# Questions and Answers on a Nanobody Against a Flagellar FlbD Family Protein

The target is a flagellar FlbD family protein from unclassified Candidatus Arthromitus, possibly one domain of it: MIQLTRTNDVVFYLNSNEIERIELIPETAIILLNGKTYIVKESIDEVIRRIIEFNRKIHYQYKKSVEN

The starting binder is a nanobody, numbered sequentially along the chain: QVQLVETGGGLVQAGGSLRLSCAASGRGIVILNMAWFRQAPGTEREFVALIKILGPPDYADSVKGRFVISRDNDKNMAYLQMNSLKSEDTAIYYCGAANRLRPRYIGGRLVMDYWGQGTQVTVSS

Predicted starting complex, target first:
Amino acid sequence: MIQLTRTNDVVFYLNSNEIERIELIPETAIILLNGKTYIVKESIDEVIRRIIEFNRKIHYQYKKSVEN
Amino acid sequence: QVQLVETGGGLVQAGGSLRLSCAASGRGIVILNMAWFRQAPGTEREFVALIKILGPPDYADSVKGRFVISRDNDKNMAYLQMNSLKSEDTAIYYCGAANRLRPRYIGGRLVMDYWGQGTQVTVSS
Repeated sequence: MIQLTRTNDVVFYLNSNEIERIELIPETAIILLNGKTYIVKESIDEVIRRIIEFNRKIHYQYKKSVEN
Repeated sequence: QVQLVETGGGLVQAGGSLRLSCAASGRGIVILNMAWFRQAPGTEREFVALIKILGPPDYADSVKGRFVISRDNDKNMAYLQMNSLKSEDTAIYYCGAANRLRPRYIGGRLVMDYWGQGTQVTVSS
């Protein structure tokens, strides 16, 4: 689960496994696999960072060197 | 909208190395996955390598151990380091990109949202 903030300042938790894609319209839009859309206050970079951090926690033993 | 430009193609001797680059540009772009494909004359476009926002990179069996895909964290750039090149690696190499969190497959084939125009790689014996 990652913590996010709706544009009306309501904090909520989202299962990142349900996310299909992320768009900038011009606010950060998170589109789920079921078509549901959340507009959040966090930047795209911050949303991606939280997704990666959460994924890293559950895959801690994975040792992969990937240059970006 | 989103543009992908491949560079680094050329003529190289068998056993040699080549590094391809793919630059993604566009206003407000969100690129989560990037991949390389290739197409030789008379064949279908085939998957080469995929770099994902989540998880390790994926490679086609024919290039494992010889090719390395990488990505620049601060830029929408992907690279393909091609080593120990063979004549069979001769093809037009295409960069693909997607704004999806996870790779999408239709009929077992990786689907990309954006494509480059390709760069020629020719491996001579």

Structures and binding effects alike are computed estimates here, and no experiment has tested them.

## Round 1: V30R

Q: V30 sits in the binder's CDR1 loop, where it rests against the target's I22 and I44. Will V30R let the binder engage the target more strongly?

A: No, about as strongly, by prediction. The starting design stays the current lead. R30 keeps hold of I44, reaches I48 and forms a salt bridge with the target's D45, but it gives up I22. The backbone of the binder's G28 also gains a hydrogen bond with L24. A likely reading is that the new charge pairing roughly pays for the lost greasy contact.

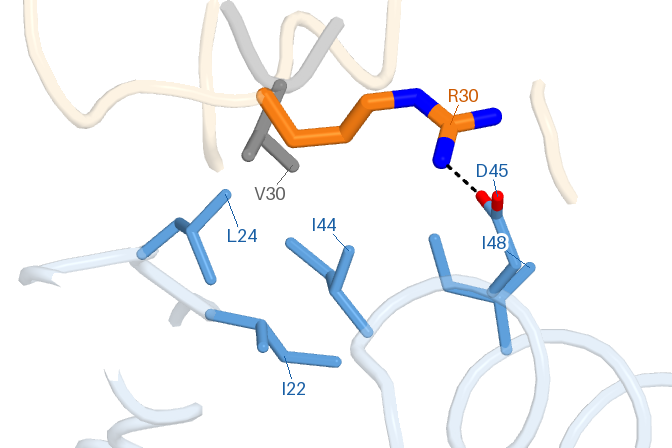
Close-up of V30R with the target's I22, L24, I44, D45 and I48; the old side chain is gray, the new one orange and the target's residues blue. Dashes in these pictures mark polar contacts in a single prediction; the description keeps to bonds found in a majority of the models.

## Round 2: N99L

Q: N99, in the binder's CDR3 loop, lies against the target's R21. Would you expect N99L to destabilise the binder–target complex?

A: No, its stability likely stays the same, so the current lead is unchanged. L99 only grazes E20 and R21. Nearby, the binder's R100 now rests on E20 and is no longer crowded against the like-charged R21, while G28 gains a backbone hydrogen bond with L24. These gains may offset the looser contact at position 99.

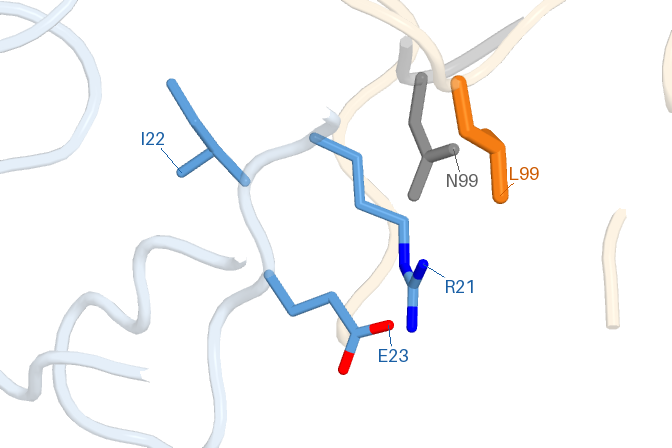
Close-up of N99L with the target's R21, I22 and E23.

## Round 3: P56I + R102L

Q: My supervisor asked me to check this, so I would be grateful for your help. P56, in CDR2, has no lasting contact with the target. R102, in CDR3, hydrogen-bonds through its side chain to the backbone of the target's S16, N17 and I19, and also bonds to and lies against N17. Is the P56I + R102L version a better binder than the current lead?

A: No, it's predicted to be the poorer binder, and the current lead stays. Neither I56 nor L102 makes a steady contact, and the binder settles differently on the target. Leucine cannot form arginine's side-chain hydrogen bonds, which probably matters, though the two mutations were not separated.

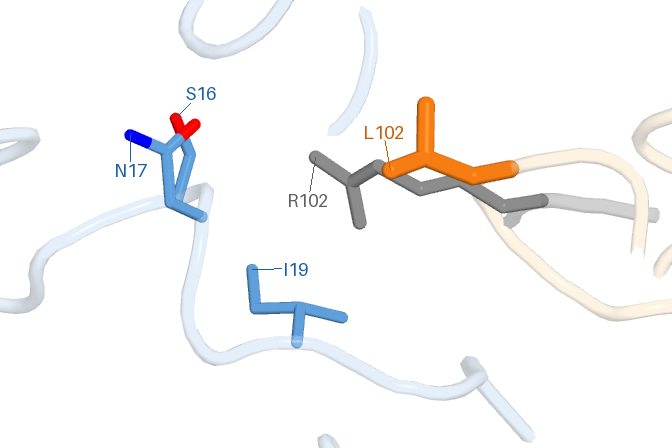
Close-up of R102L with the target's S16, N17 and I19.

## Round 4: N99Y

Q: Back to N99 in CDR3, still resting on the target's R21 in the current lead. Is N99Y likely to be harmful to binding?

A: No, likely beneficial: the model predicts a clear improvement, and N99Y becomes the current lead. Y99 still lies on R21, but the binder shifts a little. G28 and V30 gain backbone hydrogen bonds with the target's L24 and I22, and R100 is no longer crowded against R21. Tyrosine's broad aromatic ring probably covers R21 better than asparagine does.

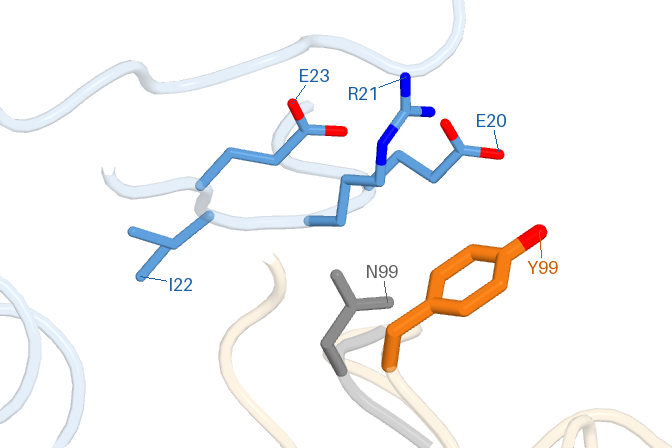
Close-up of N99Y with the target's E20, R21, I22 and E23.

## Round 5: I53F + Y99D

Q: I53, in CDR2, touches the target's I52, and Y99, in CDR3, covers R21. Does I53F + Y99D do anything to binding at all?

A: Yes, it is predicted to weaken it, so the N99Y design remains the current lead. F53 reaches I48, I51 and I52, and D99 stays beside R21 but comes close to the like-charged E23. The binder shifts: L101 gains R21 and I22, while V30 loses its backbone bond with I22, L32 loses I48 and L54 loses I52. Repulsion between D99 and E23 is a plausible cause, but the pair cannot be untangled.

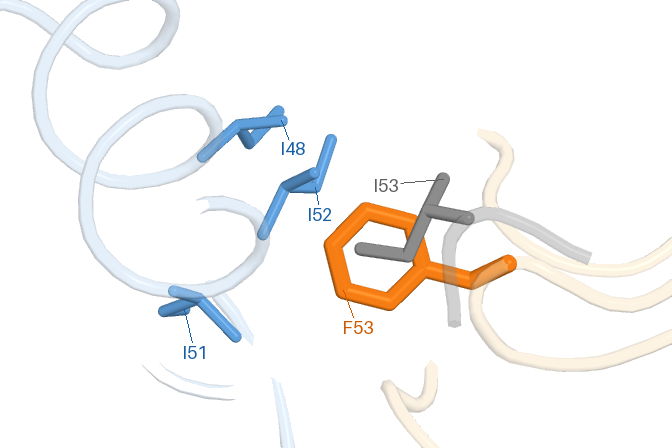
Close-up of I53F with the target's I48, I51 and I52.

## Round 6: R100K + L101F

Q: Both residues are in CDR3. R100 lies against the target's E20 and forms a salt bridge with it; L101 nestles against I19 and I51, and its backbone hydrogen-bonds with E20. Is the interaction with the target likely to be reinforced by R100K + L101F?

A: No, likely undermined, and by a large margin; the current lead stays. Yet K100 keeps the salt bridge, and F101 keeps the backbone bond and touches I19, E20 and I51. The one listed loss is L32's contact with I48. These contacts don't explain so large a drop. The bulkier phenylalanine may fit poorly, but that is only a guess.

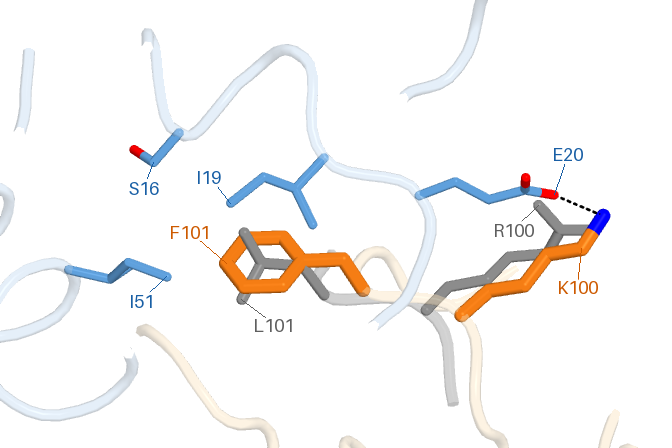
Close-up of R100K + L101F with the target's S16, I19, E20 and I51.

## Round 7: R102S + R104T

Q: In the current lead, R102 hydrogen-bonds to the target's N17 and lies against it, while R104, also in CDR3, has no steady contact. Will R102S + R104T let the binder engage the target more strongly?

A: No, less strongly, according to the model. The current lead stays. S102 and T104 both lack steady contact with the target, and L101 loses its hold on I51. Serine is probably too short to replace arginine's reach to N17, although R104T changed at the same time.

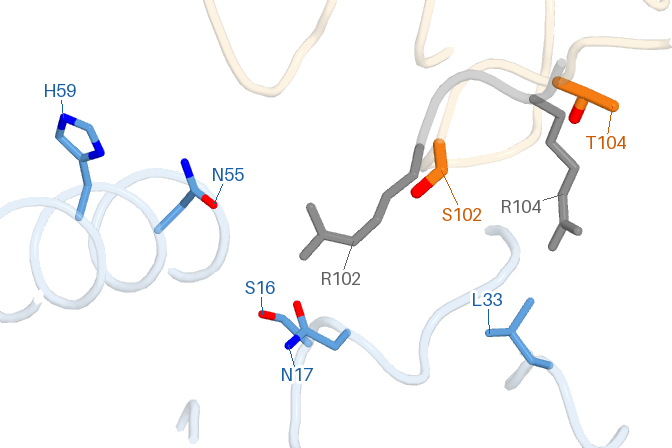
Close-up of R102S + R104T with the target's S16, N17, L33, N55 and H59.

## Round 8: P56E + R100Y

Q: P56 in CDR2 still has no steady contact, and R100 in CDR3 holds its salt bridge with the target's E20. Would you expect P56E + R100Y to destabilise the binder–target complex?

A: Yes, the complex is likely destabilised, and the current lead stays. E56 remains without steady contact. Y100 still lies against E20, but the salt bridge is gone, and a new side-chain hydrogen bond from R102 to the backbone of S16 does not make up for it. Tyrosine has no positive charge to offer E20, which likely contributes to the loss.

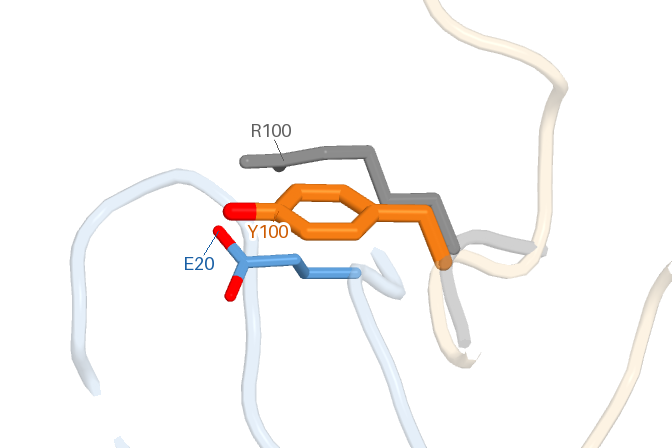
Close-up of R100Y with the target's E20.

## Round 9: V30R

Q: My supervisor asked me to check this one too, so I would be grateful for your help. V30 now has a backbone hydrogen bond with the target's I22 and touches I22 and I44. With Y99 in place, is the V30R version a better binder than the current lead?

A: No, it's predicted to be the poorer binder, so V30 stays. R30 keeps the backbone bond, touches I44 and I48, and forms a salt bridge with D45, but its side chain leaves I22. Here the charge pairing seems not to repay the lost nonpolar contact, whereas in the starting design the exchange came out about even.

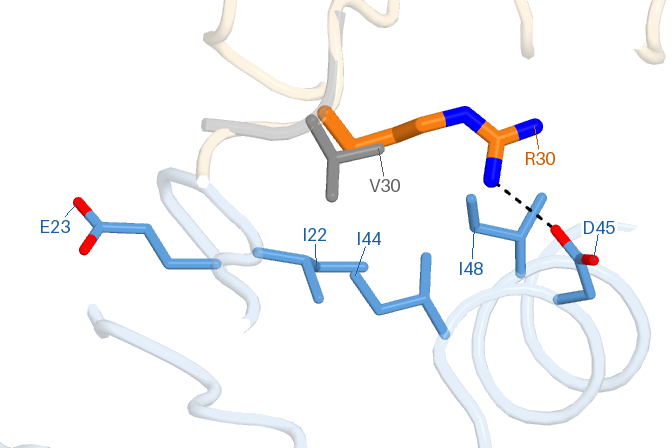
Close-up of V30R with the target's I22, E23, I44, D45 and I48.

## Round 10: L32I + Y99R

Q: L32, in CDR1, rests on the target's I48, and Y99 covers R21. Is L32I + Y99R likely to be harmful to binding?

A: Yes, likely harmful; the current lead stays. I32 only skims I48. R99 forms a salt bridge with E23 but sits close to R21, another positive charge. V30 gains contact with E23, while the backbone bonds from G28 to L24 and from V30 to I22 disappear. Repulsion between R99 and R21 may contribute, though L32I could share the blame.

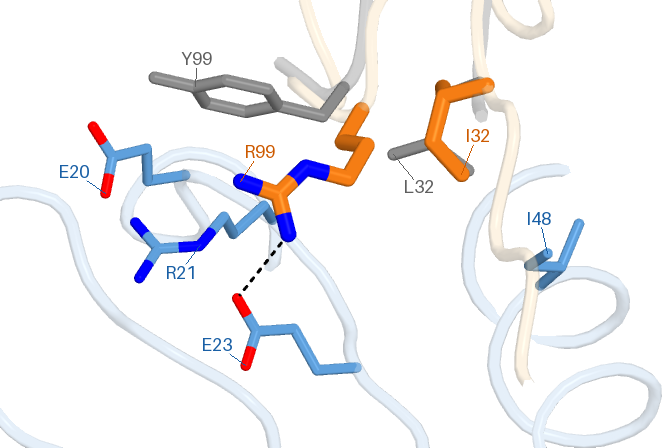
Close-up of L32I + Y99R with the target's E20, R21, E23 and I48.

## Round 11: A98S + Y99V

Q: A98, in CDR3, has no steady contact with the target, and its neighbour Y99 covers R21. Does A98S + Y99V do anything to binding at all?

A: Yes, it is predicted to strengthen it, and this version becomes the current lead. S98 still makes no steady contact, and V99 still rests on R21. R102 gains a side-chain hydrogen bond to the backbone of S16, while V30 loses its backbone bond with I22. The contacts don't clearly explain the gain, and the two mutations were not tested apart.

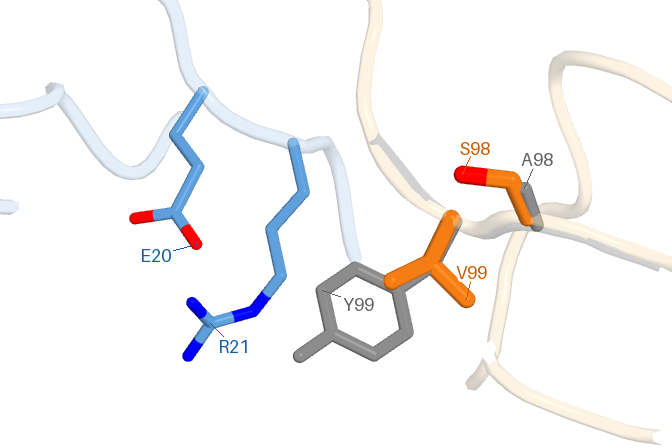
Close-up of A98S + Y99V with the target's E20 and R21.

## Round 12: V99T + R100Q

Q: In the current lead, V99 rests on the target's R21, and R100 merely brushes E20. Is the interaction with the target likely to be reinforced by V99T + R100Q?

A: No, likely undermined, so the current lead stays. Q100 actually settles on E20 and hydrogen-bonds with it, but T99 makes only glancing contact with E20, R21 and I22. Threonine is more polar than valine, which may weaken its hold here. The pair leaves the cause open.

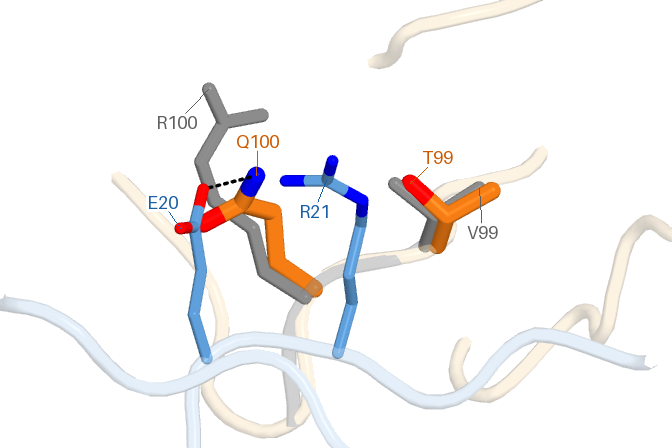
Close-up of V99T + R100Q with the target's E20 and R21.

## Round 13: V30A + I53Y

Q: V30 in CDR1 touches the target's I22, E23 and I44, and I53 in CDR2 touches I48 and I52. Will V30A + I53Y let the binder engage the target more strongly?

A: No, much less strongly, by prediction. The current lead stays. A30 only brushes I22 and I44, Y53 keeps I48 but loses I52, and the binder shifts on the target. Alanine's smaller side chain probably leaves part of the nonpolar surface uncovered, though I53Y may matter as well.

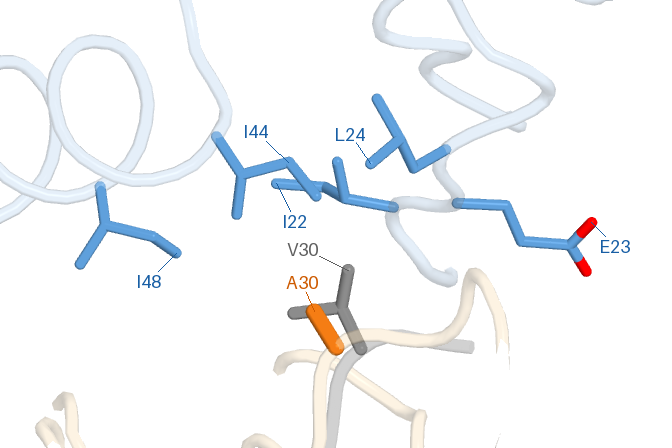
Close-up of V30A with the target's I22, E23, L24, I44 and I48.

## Round 14: L54F + R102N

Q: L54 in CDR2 lies against the target's I51, I52 and N55. R102 in CDR3 lies against N17, with side-chain hydrogen bonds to N17 and to the backbone of S16. Would you expect L54F + R102N to destabilise the binder–target complex?

A: Yes, the complex is likely destabilised, and the current lead stays. F54 keeps I51 and N55 but loses I52; N102 only skims N17 and I19, without the hydrogen bonds. Asparagine is shorter than arginine, so lost reach is a likely factor, but the share due to L54F is unknown.

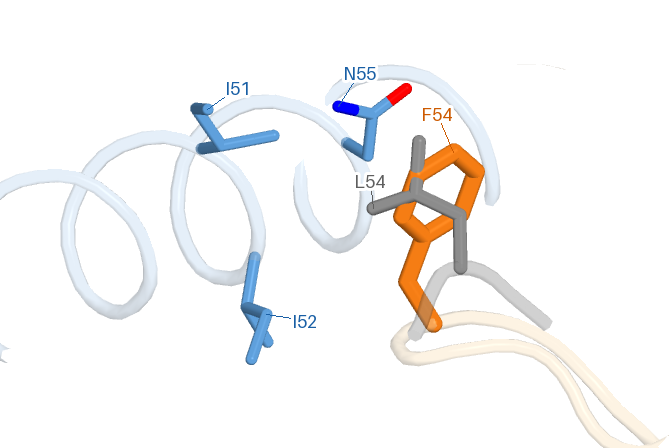
Close-up of L54F with the target's I51, I52 and N55.

## Round 15: V30R

Q: My supervisor wants this checked again in the newer background, so I would be grateful for your help. V30 touches the target's I22, E23 and I44. Is the V30R version a better binder than the current lead, which now carries S98 and V99?

A: No, it's predicted to be the poorer binder, and V30 stays. R30 touches I44 and I48 and pairs with D45, but loses I22 and E23. As before, the salt bridge probably does not compensate for the nonpolar contact given up at I22.

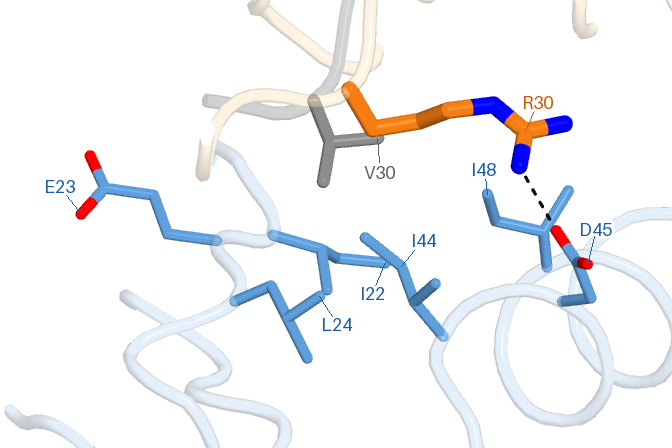
Close-up of V30R with the target's I22, E23, L24, I44, D45 and I48.

## Round 16: G28P + L101I

Q: G28, in CDR1, has a backbone hydrogen bond with the target's L24. L101, in CDR3, touches I19 and I51 and has a backbone bond with E20. Is G28P + L101I likely to be harmful to binding?

A: No, likely beneficial, and this version becomes the current lead. P28 rests on I44; I101 keeps I19 and the backbone bond, touches E20 and leaves I51. The binder shifts: R27 forms a salt bridge with E23 and I31 reaches I22 and E23, while V30 loses I22, I53 loses I52 and L54 loses N55. The added CDR1 contacts may explain the gain, but neither mutation can claim it alone.

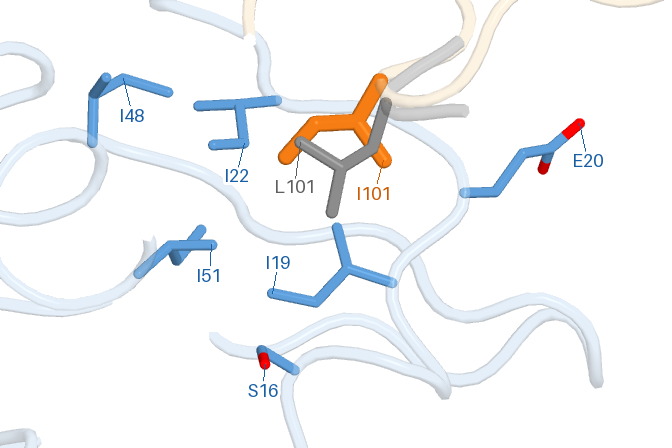
Close-up of L101I with the target's S16, I19, E20, I22, I48 and I51.

## Round 17: I31G

Q: I31, in CDR1, now touches the target's I22, E23 and I44. Does I31G do anything to binding at all?

A: Yes, it is predicted to weaken it, so the current lead stays. G31 only grazes I44 and I48, and P28 loses I44. R27 gains a side-chain hydrogen bond to the backbone of I22, V30 reaches D45 and I53 reaches I48, yet these do not rescue it. Glycine has no side chain to cover the nonpolar patch, the likely reason for this single mutation's cost.

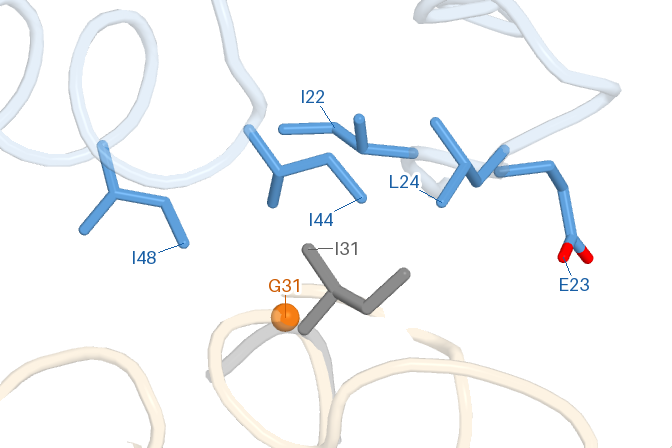
Close-up of I31G with the target's I22, E23, L24, I44 and I48.

## Round 18: I31V + V99N

Q: I31 touches the target's I22, E23 and I44, and V99 rests on R21. Is the interaction with the target likely to be reinforced by I31V + V99N?

A: No, likely undermined, and severely; the current lead stays. V31 keeps I22 and I44 but loses E23, N99 only skims E20, R21 and E23, and P28 loses I44. The smaller valine and the polar asparagine may both loosen the fit, but their shares can't be told apart.

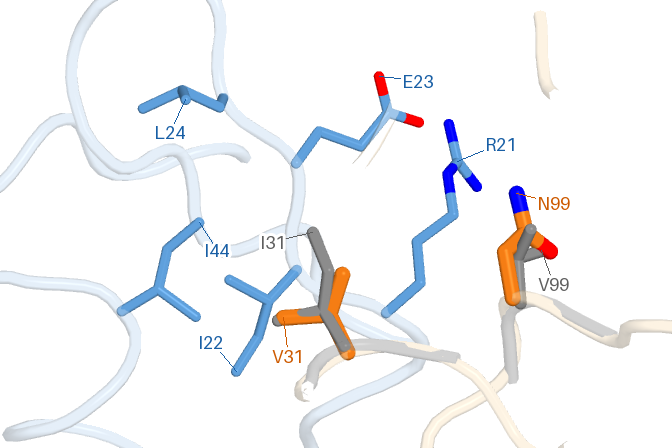
Close-up of I31V + V99N with the target's R21, I22, E23, L24 and I44.

## Round 19: V30T + V99L

Q: V30 rests on the target's I44, and V99 on R21. Will V30T + V99L let the binder engage the target more strongly?

A: No, less strongly, by prediction, and the current lead stays. T30 only brushes I44, D45 and I48, while L99 still rests on R21. I53 gains I48, but P28 loses I44 and I31 loses E23. Threonine's polarity probably suits the nonpolar I44 less well than valine does, though V99L may contribute.

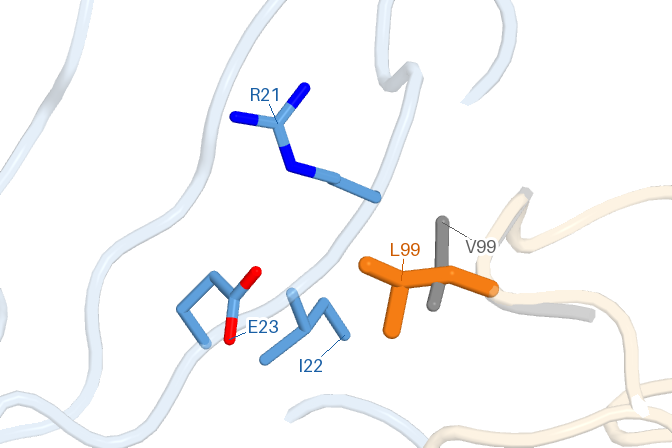
Close-up of V99L with the target's R21, I22 and E23.

## The overall best

Q: Which design comes out ahead?

A: The version from round 16, which differs from the start by G28P + A98S + N99V + L101I. It is predicted to bind far more strongly than the start, with moderate confidence in its modelled interface: QVQLVETGGGLVQAGGSLRLSCAASGRPIVILNMAWFRQAPGTEREFVALIKILGPPDYADSVKGRFVISRDNDKNMAYLQMNSLKSEDTAIYYCGASVRIRPRYIGGRLVMDYWGQGTQVTVSS

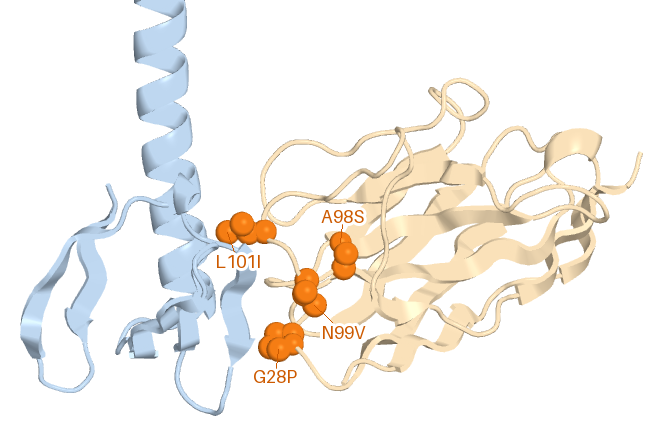
The whole final complex, with the target pale blue, the binder pale orange and the side chains that differ from the start shown as orange spheres.

## What this target wants from a binder

Q: What do the predictions favor?

A: They favor nonpolar CDR1 side chains over the target's I22 and I44. Keep I31, since glycine alone costs binding. Keep V30 too: arginine is neutral at first and harmful in both later leads, despite pairing with D45, and alanine and threonine appear only in losing pairs. P28 belongs to a winning pair, so its own value is unproven.

In CDR3, position 99 sits over R21. Tyrosine beats asparagine there on its own, and valine follows in a winning pair. Leucine brings no gain, and aspartate, arginine and threonine appear only in losing pairs. At position 100, a positive charge suits E20, but lysine's losing pair shows that keeping the charge is not enough. At 101, isoleucine appears in a winning pair and phenylalanine in a badly losing one. At 102, arginine's long, hydrogen-bonding side chain suits N17 and the nearby backbone; leucine, serine and asparagine all lose that bonding, always in pairs.

In CDR2, keep I53 and L54 against the helix residues I48, I51 and I52. The aromatic replacements tried there all sit in losing pairs, so caution is sensible, but the blame is unsettled. Above all, avoid trading a snug nonpolar contact for a lone new salt bridge.